A phenylalanine on a helix of the RNase III domain of Ribonuclease 3 from Nitrosomonas europaea marks this binding site. It shares a mostly helical surface with several leucines, a second phenylalanine, three arginines and a lysine.

The target sequence is: YAVFLQKLGYTFKQPDLLREALTHRSLGFPNNERFEFLGDSVLNCAVSTLLFKRFPSLPEGDLTRLRANFVNQQALHRLASALGIGELILLGEGERKSGGHHRPSILANAVEAIIGAIYLESG

The starting binder, an antibody Fv, is: VH: QVQLVQSGAEVKKPGASVKVSCKAFGYTFTDEAVHWVRQAPGQGLEWVGWIFPGAGITNYAQKFQGRVTMTRDTSISTAYMELSRLRSDDTAVYYCARSLLLPAELDIWGQGTMVTVSS VL: DIQMTQSPSSVSASVGDRVTIACRASESIFFSLNWYQQRPGKAPQLLIYAASNLQSGVPSRFSGSGSGTDFTLTINSLQPEDFATYYCQQDDFLLFTFGGGTKLEIK

Folding the sequences together gives this model.
């Protein structure tokens, strides 16, 4: 965790939020699915804000297309890999045996869940 | 198998324009940004700008604003950089490189195109 | 407007040496720093992304560390092929800034 927290640049006041954000549904409840739901909205809002400010002359259709490419599974999977999330994700035994700690969708969802957890704690 | 292949060396006179091509192989061209980075002889790397081929969206370094135009042809997976009103200090190797838009590490580079501007 | 300051600008070392190259950002960039190697006459190649992650195919003698404003690239047990110029780069989809480079020369 120490290397991960240094890379993230955010210190959780409630460590259980981070643990829940790293918990895949294969371990049952609680898990990161609700945090993923929240984090998806937060991420899209943040990226929309950046694009709105950077490209003031770009029409809405192009902004929407560009945003989709910032927040797609490939981009989030690369970010998860940069953060070492595969080593930290909490998986059920069957999911881990099938290689879930490398699966792009699981890792991308964990990134969104972490963003959701940060948002809940800090706004 | 993933690679970027650039057009050949160019020699130009001051005041002319140059257009360098960068053809992508082995990945979905419309999904990843193409950056242009130049390097004058004996100097460091200088970012020129990027194009996102899916939407044709460009972002240029301020130094090149008004002189550079980045375009693409998605039917042949090729990006272009055109630099106008060339000066002798535009003499450099021009590289294309790909990235995602976020994170934006440049993981695949073209071989470079030497552009020489001389009178 | 983030400046990337690389030091030293050059270093002489022998095969087998350990070398450390520093890169400093003028403001915090968290872990958004990449390292590139450029051999003479070749295009740059990605070595390290996100401060400390080794790109596929890069030897384990290369490592990166740091976050915030201060970053280092370390090469353990230099090999003949490691004599090249090294660049750090801040990555942000809006602005991309390279350090001035560090030339690593054979002693």
């Amino acid at each position: 965790y120490a290397v991960f927290l240094q890379k993230l640049g955010y210190t959780f006041k409630q460590p259980d939020l981070l643990r829940e954000a790293l918990t895949h549904r294969s371990l049952g409840f609680p898990n990161n699915e609700r945090f993923e739901f929240l984090g998806d909205s937060v991420l899209n809002c943040a990226v929309s804000t950046l694009l709105f400010k950077r490209f003031p002359s770009l029409p809405e259709g192009d902004l929407t297309r560009l945003r989709a490419n910032f927040v797609n599974q490939q981009a989030l999977h690369r970010l998860a890999s940069a953060l070492g999330i595969g080593e930290l994700i909490l998986l059920g035994e069957g999911e881990r045996k099938s290689g879930g700690h490398h699966r792009p969708s699981i890792l991308a969802n964990a990134v969104e869940a972490i963003i959701g957890a940060i948002y809940l704690e800090s706004g | 198998q993933v690679q970027l292949v650039q057009s050949g060396a160019e020699v130009k006179k001051p005041g002319a324009s140059v257009k360098v091509s960068c053809k992508a192989f082995g990945y979905t061209f419309t999904d990843e940004a193409v950056h242009w980075v130049r390097q004058a002889p004996g100097q460091g790397l200088e970012w020129v700008g990027w194009i996102f081929p899916g939407a044709g969206i460009t972002n240029y370094a301020q130094k090149f604003q008004g002189r550079v135009t980045m375009t693409r042809d998605t039917s042949i997976s090729t990006a272009y950089m055109e630099l106008s009103r060339l000066r002798s200090d535009d003499t450099a190797v021009y590289y294309c490189a790909r990235s995602l838009l976020l994170p934006a590490e440049l993981d695949i580079w073209g071989q470079g195109t030497m552009v020489t501007v001389s009178s | 407007d983030i400046q990337m300051t690389q030091s030293p600008s050059s270093v002489s070392a022998s095969v087998g040496d350990r070398v450390t190259i520093a890169c400093r950002a003028s403001e915090s960039i968290f872990f958004s720093l990449n390292w590139y190697q450029q051999r003479p006459g070749k295009a740059p190649q990605l070595l390290i992304y996100a401060a400390s992650n080794l790109q596929s195919g890069v030897p384990s003698r290369f490592s990166g560390s740091g976050s915030g404003t201060d970053f280092t690239l370390t090469i353990n047990s230099l090999q003949p092929e490691d004599f090249a110029t090294y660049y750090c780069q801040q990555d942000d989809f809006l602005l991309f800034t390279f350090g001035g480079g560090t030339k690593l020369e054979i002693k």

All structures and binding effects here are computed predictions, not laboratory measurements. Heavy- and light-chain residues carry the prefixes H: and L:, and unprefixed residues belong to the target. Numbering runs sequentially along each chain.

That first phenylalanine is Phe70, initially touched by H:Leu101 and H:Leu102 of CDR-H3 and L:Phe93 of CDR-L3. CDR-H2 covers Phe55, Leu58 and Leu66, while CDR-L1 and CDR-L2 reach Lys7. Each round mutates the template, meaning the best design so far.

In round 1, the likely effect of L:p.Leu94Phe + L:p.Leu95Arg is that binding gets neither stronger nor weaker. In CDR-L3, L:Leu94 rests against Arg54, and the larger ring also reaches Leu50 and Phe55. Position L:95 makes no lasting contact either way. Contacts elsewhere come and go, so wider packing at one position need not mean a net gain. The template stays.

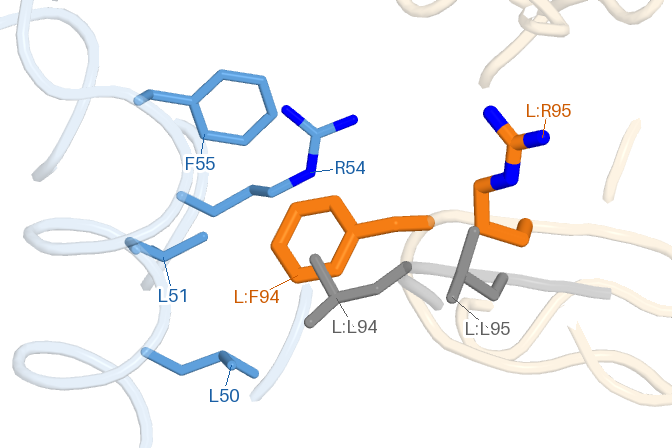
L:p.Leu94Phe + L:p.Leu95Arg near Leu50, Arg54 and Phe55, with old side chains gray, new ones orange and target residues blue. Throughout, dashed lines are the polar contacts of just the one model drawn; some don't hold up in repeat predictions, and the text doesn't count them.

In round 2, benchmarked against the template, H:p.Gly54Asp + H:p.Glu105Asp ranks higher for predicted binding. H:Glu105 in CDR-H3 only grazes Arg78, whereas the shorter aspartate forms a salt bridge with it. Position H:54 in CDR-H2 brushes Arg65 before and after. The new charge pair is a plausible cause, though neither mutation is tested alone. Both enter the template.

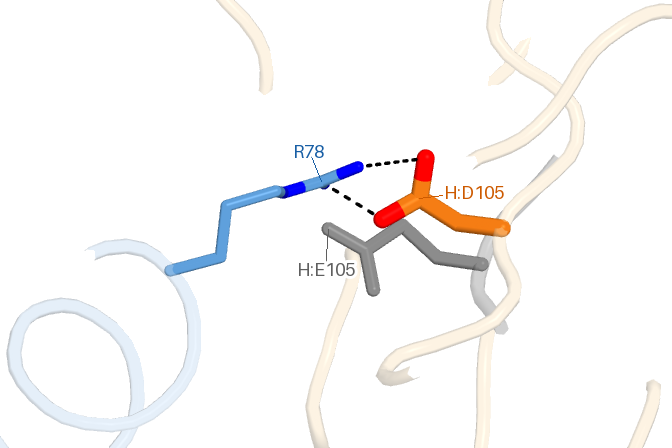
H:p.Glu105Asp beside Arg78.

In round 3, where L:p.Phe30Arg + L:p.Leu94Phe is made, modelled affinity is preserved. The new ring at L:94 keeps the leucine's contacts in this template, Phe55 and Phe70, and adds Arg54. Position L:30 in CDR-L1 stays unengaged, while neighboring L:Phe31 trades Leu79 and Leu83 for Gln6. Neither mutation is kept.

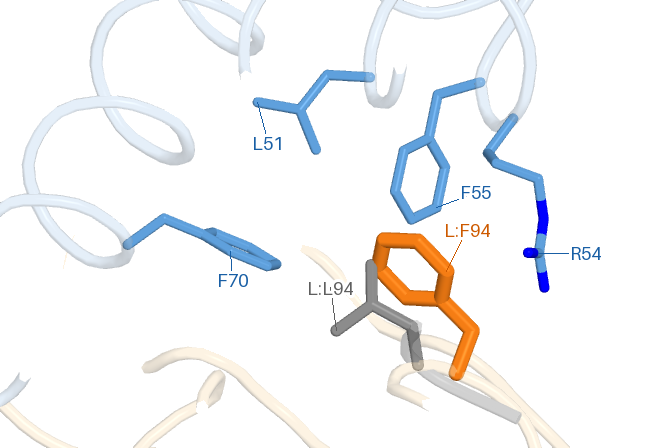
L:p.Leu94Phe with Arg54, Phe55 and Phe70.

In round 4, H:p.Ala33Asp + H:p.Leu102Gly + L:p.Ser52Asp + L:p.Leu95Arg is predicted to be affinity-preserving. In CDR-L2, L:Asp52 turns a hydrogen bond with Lys7 into a salt bridge. However, H:Gly102 gives up packing against Phe70, and L:Arg95 brings positive charge near Arg54. H:Asp33 in CDR-H1 merely skims Asn69 and Phe70. Gains and losses may cancel, and the template stands.

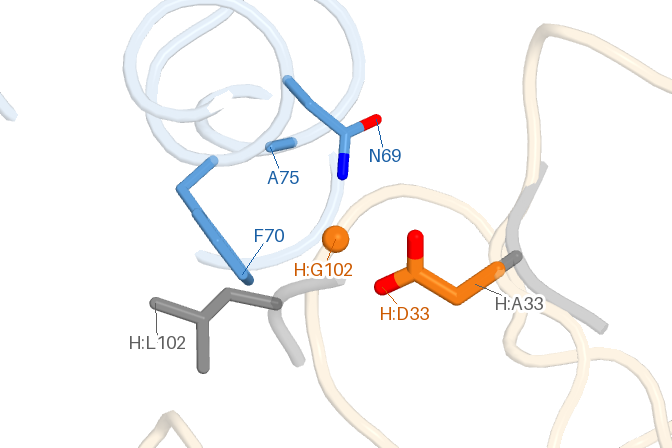
H:p.Leu102Gly + H:p.Ala33Asp near Asn69, Phe70 and Ala75.

In round 5, the expected effect of H:p.Ile57His + H:p.Pro103Gln is that binding gets much weaker. In the template, H:Ile57 of CDR-H2 lies against Leu58, Asp62 and Leu66, and H:Pro103 of CDR-H3 against Arg78. The variant cannot be placed reliably, leaving no new contacts to read. More polar side chains may suit these packing positions poorly. Both mutations are dropped.

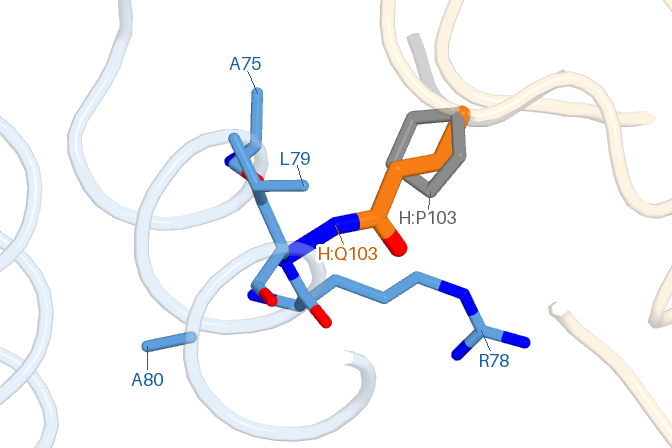
H:p.Pro103Gln with Ala75, Arg78 and Leu79.

In round 6, H:p.Glu32Tyr + H:p.Asp54Asn probably ranks below the template for computed binding. Where H:Glu32 in CDR-H1 hardly reaches Gln74, tyrosine packs and hydrogen-bonds. H:Asn54 settles against Arg65 but has no negative charge to complement it. That missing charge, or lost packing on Asp62 and Phe70, may outweigh the gains. The template is unchanged.

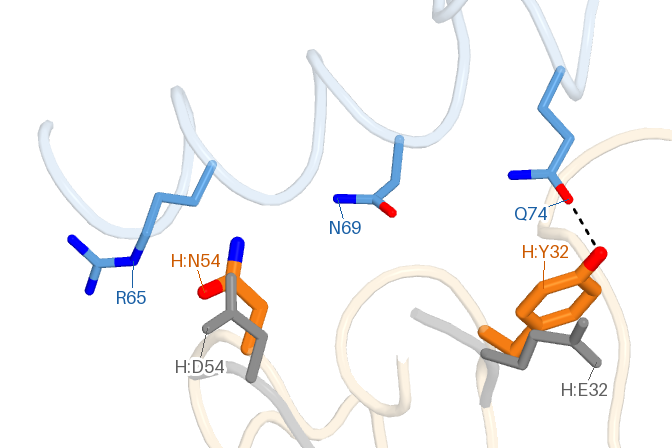
H:p.Asp54Asn + H:p.Glu32Tyr near Arg65, Asn69 and Gln74.

In round 7, where H:p.Leu100Glu + H:p.Pro103Asp + L:p.Asn53Lys + L:p.Phe93Ser is made, predicted affinity falls steeply. The mutations replace CDR-H3 residues lying on Gln74 and Arg78, an asparagine hydrogen-bonded to the Ala82 backbone, and the ring covering Leu50, Leu51 and Phe70. No trustworthy complex emerges. Losing so much nonpolar surface is a reasonable suspect, but no single mutation can be blamed, and none is kept.

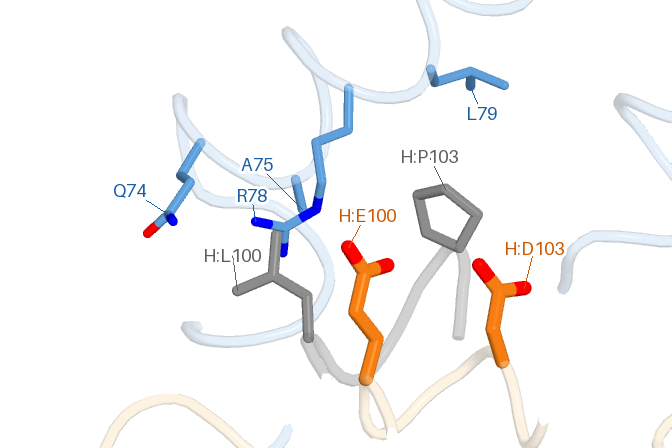
H:p.Leu100Glu + H:p.Pro103Asp with Gln74, Ala75 and Arg78.

In round 8, H:p.Glu32Tyr + L:p.Ser52Asp + L:p.Gln55Glu + L:p.Leu94Phe is modelled as slightly affinity-enhancing. Two CDR-L2 acids form salt bridges: L:Asp52 with Lys7, replacing a hydrogen bond, and L:Glu55 with Arg78, where glutamine had no stable partner. H:Tyr32 hydrogen-bonds to Gln74, and L:Phe94 covers Leu50, Arg54 and Phe55. Only L:Glu55 is new to these rounds, which hints that a second acid suits Arg78, although the combination is also new. All four join the template.

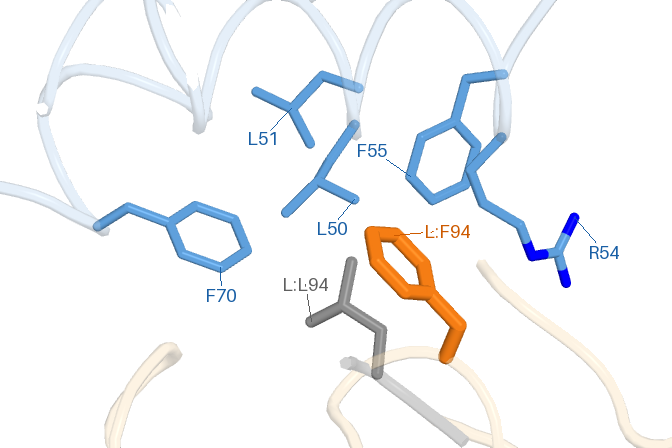
L:p.Leu94Phe among Leu50, Arg54, Phe55 and Phe70.

In round 9, H:p.Pro103Gly + L:p.Phe30Ile is expected to make binding neither stronger nor weaker. Glycine loses the proline's contact with Arg78, and isoleucine loses a faint touch on Gln6. Meanwhile the backbones of H:Thr30 and H:Asp31 gain hydrogen bonds to Asn69, perhaps compensating. Proline itself thus seems dispensable here, but the template stays.

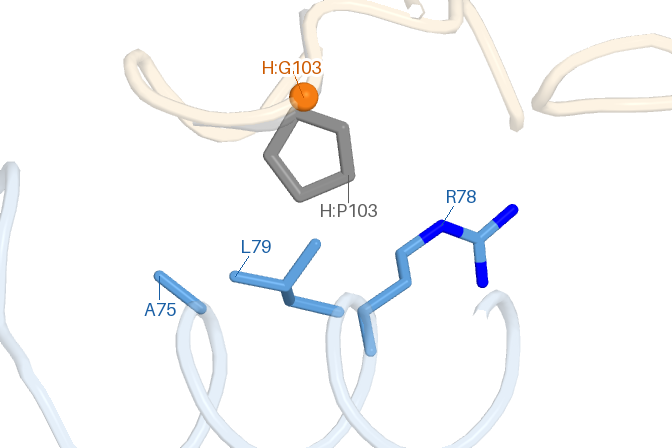
H:p.Pro103Gly near Ala75, Arg78 and Leu79.

In round 10, compared with the template, H:p.Leu102Gly + L:p.Phe30Arg + L:p.Leu95Arg ranks higher for predicted binding. The direct contacts do not explain this: glycine nearly lets go of Phe70, L:30 swaps a graze of Gln6 for one of Leu8, and L:Arg95 approaches the like-charged Arg54. However, H:Leu101 gains Leu66 and H:Pro103 gains Ala75, so the glycine between them may let CDR-H3 settle better in this background. All three are carried forward.

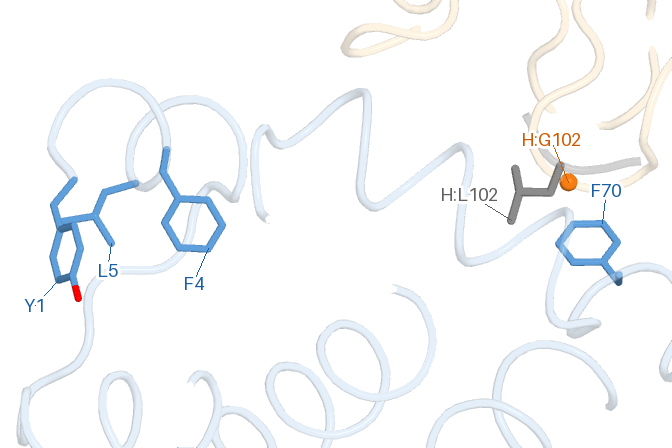
H:p.Leu102Gly with Phe4, Leu5 and Phe70.

In round 11, with H:p.Asp54Gly + H:p.Ile57Val + H:p.Asp105Glu + L:p.Arg95Ile, computed affinity slips slightly. H:Gly54 offers Arg65 a backbone hydrogen bond but no charge. H:Val57 keeps Leu58 and Leu66 while exchanging Asp62 for Phe55, and L:Ile95 removes the charge near Arg54. H:Glu105 retains the Arg78 salt bridge, so either acid can make it. These contacts reveal no clear culprit, and the template holds.

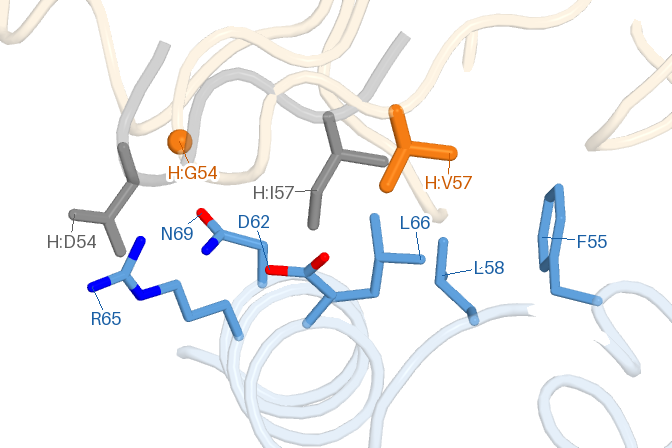
H:p.Ile57Val + H:p.Asp54Gly near Phe55, Leu58, Arg65 and Leu66.

In round 12, H:p.Asp31Gln + H:p.Ile57Tyr is predicted to be affinity-lowering. Position H:31 in CDR-H1 hydrogen-bonds to Gln74 either way. Tyrosine keeps the isoleucine's partners and adds hydrogen bonds to Asp62, but H:Trp50 loses Phe55, and both H:Phe52 and H:Leu101 lose Leu66. The bulky ring may push its neighbors off the hydrophobic surface. Neither mutation is adopted.

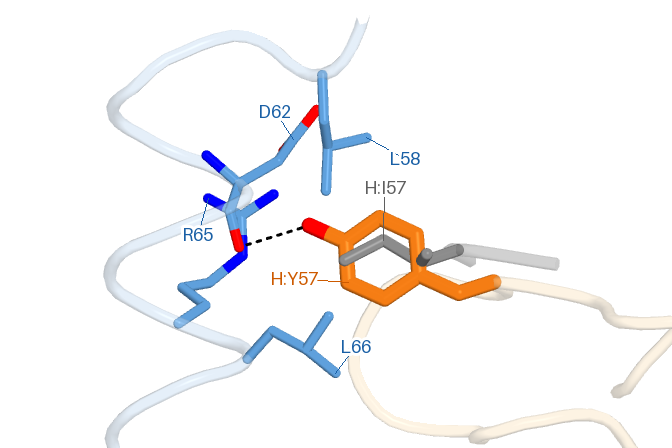
H:p.Ile57Tyr with Leu58, Asp62 and Leu66.

In round 13, the predicted effect of H:p.Ala33Leu + L:p.Ser32Lys is that binding gets stronger. Neither position, in CDR-H1 and CDR-L1 respectively, holds a target contact before or after. The one gain is a hydrogen bond from the H:Asp31 backbone to Asn69. An indirect effect on loop shape is possible, but the cause remains uncertain. Both enter the template.

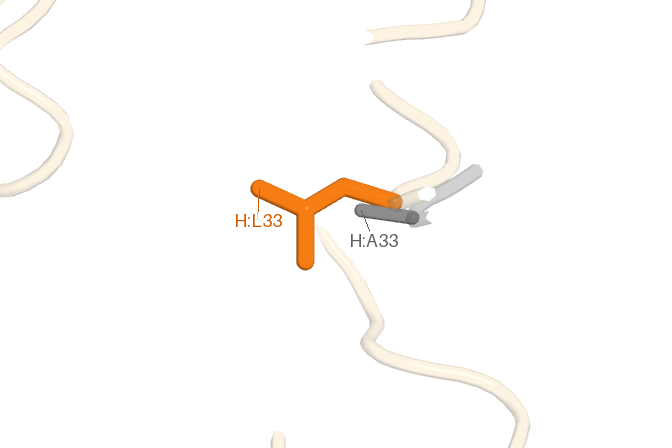
H:p.Ala33Leu, with no target residue close enough to draw.

In round 14, H:p.Asp54Gly + H:p.Gly102Leu ranks far below the template for modelled binding. In this template H:Asp54 holds Arg65 through a salt bridge and a backbone hydrogen bond, and glycine loses both. H:Leu102 regains Phe70, but H:Pro103 leaves Ala75, H:Phe52 leaves Arg65, and H:Asp31 loses its bond to Asn69. Lost charge pairing and a displaced loop may both contribute. The reversions are discarded.

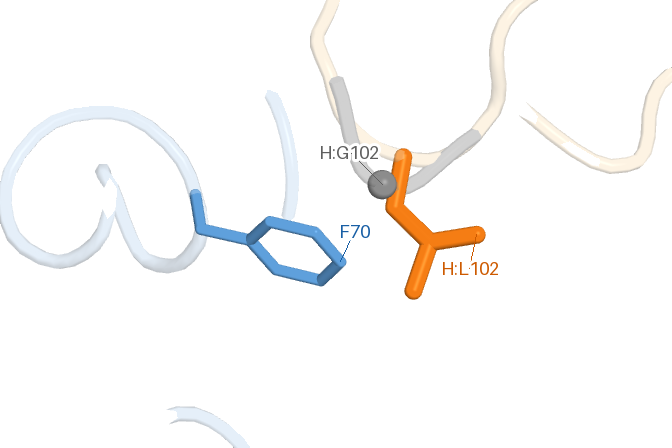
H:p.Gly102Leu beside Phe70.

In round 15, where H:p.Pro103Asp + L:p.Phe94Asp is made, expected affinity drops sharply. The binder adopts a different pose. Position H:103 leaves Ala75 and Arg78 and only brushes Arg54, while L:94 shifts from Leu50, Arg54 and Phe55 to Phe55, Pro56 and Ser57, hydrogen-bonding to the last. A nearby arginine apparently does not make a packing position a good home for an acid. The template stays.

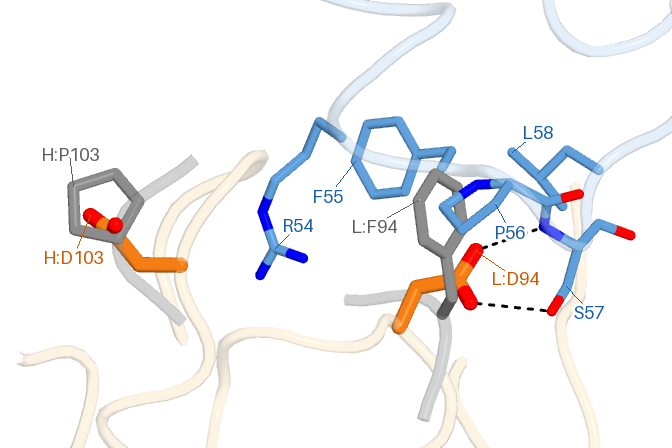
L:p.Phe94Asp + H:p.Pro103Asp near Arg54, Phe55 and Ser57, with the old binder laid onto the new pose.

In round 16, H:p.Asn59Arg + L:p.Phe93Met is computed to be affinity-preserving. Methionine keeps Phe70 but gives up the ring's contacts with Leu50, Leu51 and Phe55, suggesting that a nonpolar contact with Phe70 may suffice. Previously unengaged, position H:59 in CDR-H2 now just skims Arg54 and Phe55. Neither mutation is retained.

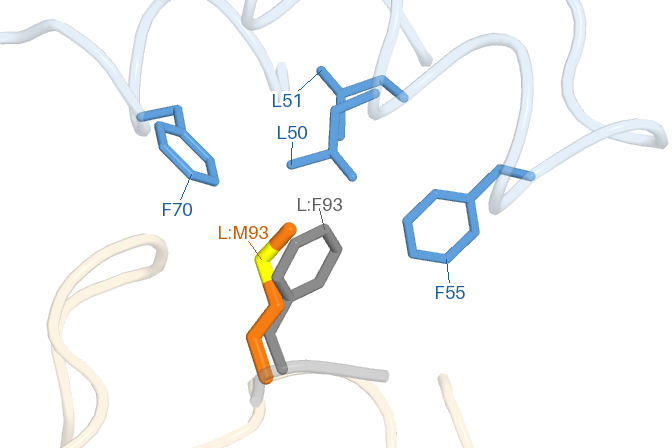
L:p.Phe93Met among Leu50, Leu51, Phe55 and Phe70.

In round 17, the expected effect of H:p.Asp54Asn + H:p.Gly102Leu + L:p.Phe94Gly + L:p.Phe96Leu is that binding gets weaker. H:Asn54 loses the hold on Arg65, and L:Gly94 abandons Leu50, Arg54 and Phe55. H:Leu102 again reaches Phe70 as its neighbors lose Leu66 and Ala75. Position L:96 in CDR-L3 stays off the target. Any of these losses could matter, and the template remains.

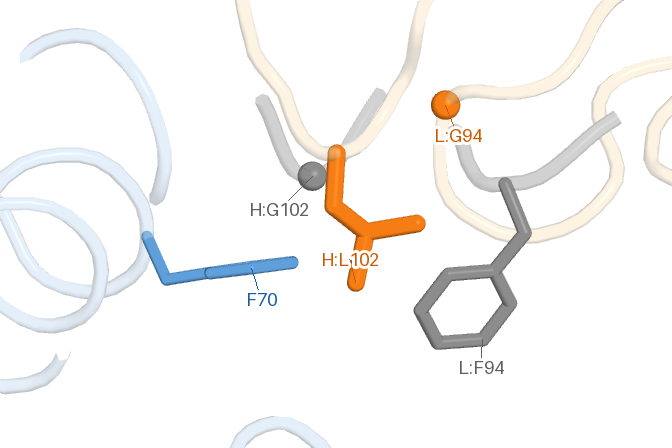
L:p.Phe94Gly + H:p.Gly102Leu with Phe70, the old binder laid onto the new pose.

The best design overall is the template from round 13: VH: QVQLVQSGAEVKKPGASVKVSCKAFGYTFTDYLVHWVRQAPGQGLEWVGWIFPDAGITNYAQKFQGRVTMTRDTSISTAYMELSRLRSDDTAVYYCARSLLGPADLDIWGQGTMVTVSS VL: DIQMTQSPSSVSASVGDRVTIACRASESIRFKLNWYQQRPGKAPQLLIYAADNLESGVPSRFSGSGSGTDFTLTINSLQPEDFATYYCQQDDFFRFTFGGGTKLEIK

It carries H:p.Glu32Tyr + H:p.Ala33Leu + H:p.Gly54Asp + H:p.Leu102Gly + H:p.Glu105Asp and L:p.Phe30Arg + L:p.Ser32Lys + L:p.Ser52Asp + L:p.Gln55Glu + L:p.Leu94Phe + L:p.Leu95Arg. Its predicted binding is far better than that of the starting design, and its interface is modelled with moderate confidence.

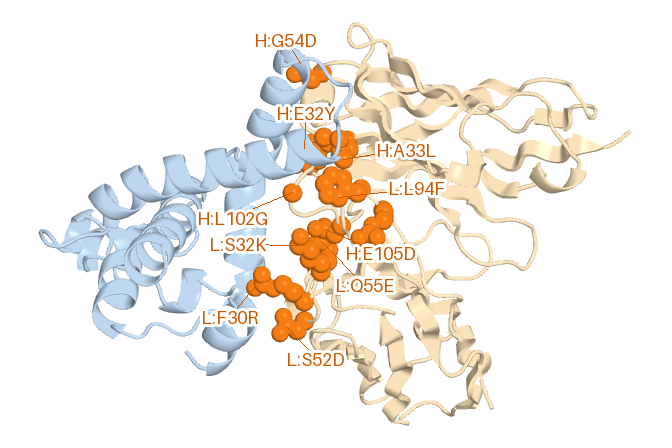
The final complex, with the target pale blue, the binder pale orange and side chains that differ from the start as orange spheres.

Because mutations always come in groups, preferences at single positions are inferences. The predictions favor nonpolar cover over Leu50, Phe55, Leu58, Leu66 and Phe70, supplied by H:Trp50, H:Phe52, H:Ile57, H:Leu101, L:Phe93 and L:Phe94. Methionine appears tolerable at L:93 and leucine at L:94, whereas every variant replacing H:Ile57 ranks lower.

Around that core, they favor acids facing the target's basic residues: H:Asp54 at Arg65, H:Asp105 and L:Glu55 at Arg78, and L:Asp52 at Lys7. Hydrogen bonds from CDR-H1 to Asn69 and Gln74, and from L:Asn53 to Ala82, complete the rim. In the later templates, glycine is favored over leucine at H:102, despite touching less.

The predictions argue against removing the charge at H:54, placing a bulky ring at H:57, stripping the side chain from L:94, or putting polar side chains at the packing positions H:100, H:103, L:93 and L:94, even where a target arginine lies close by.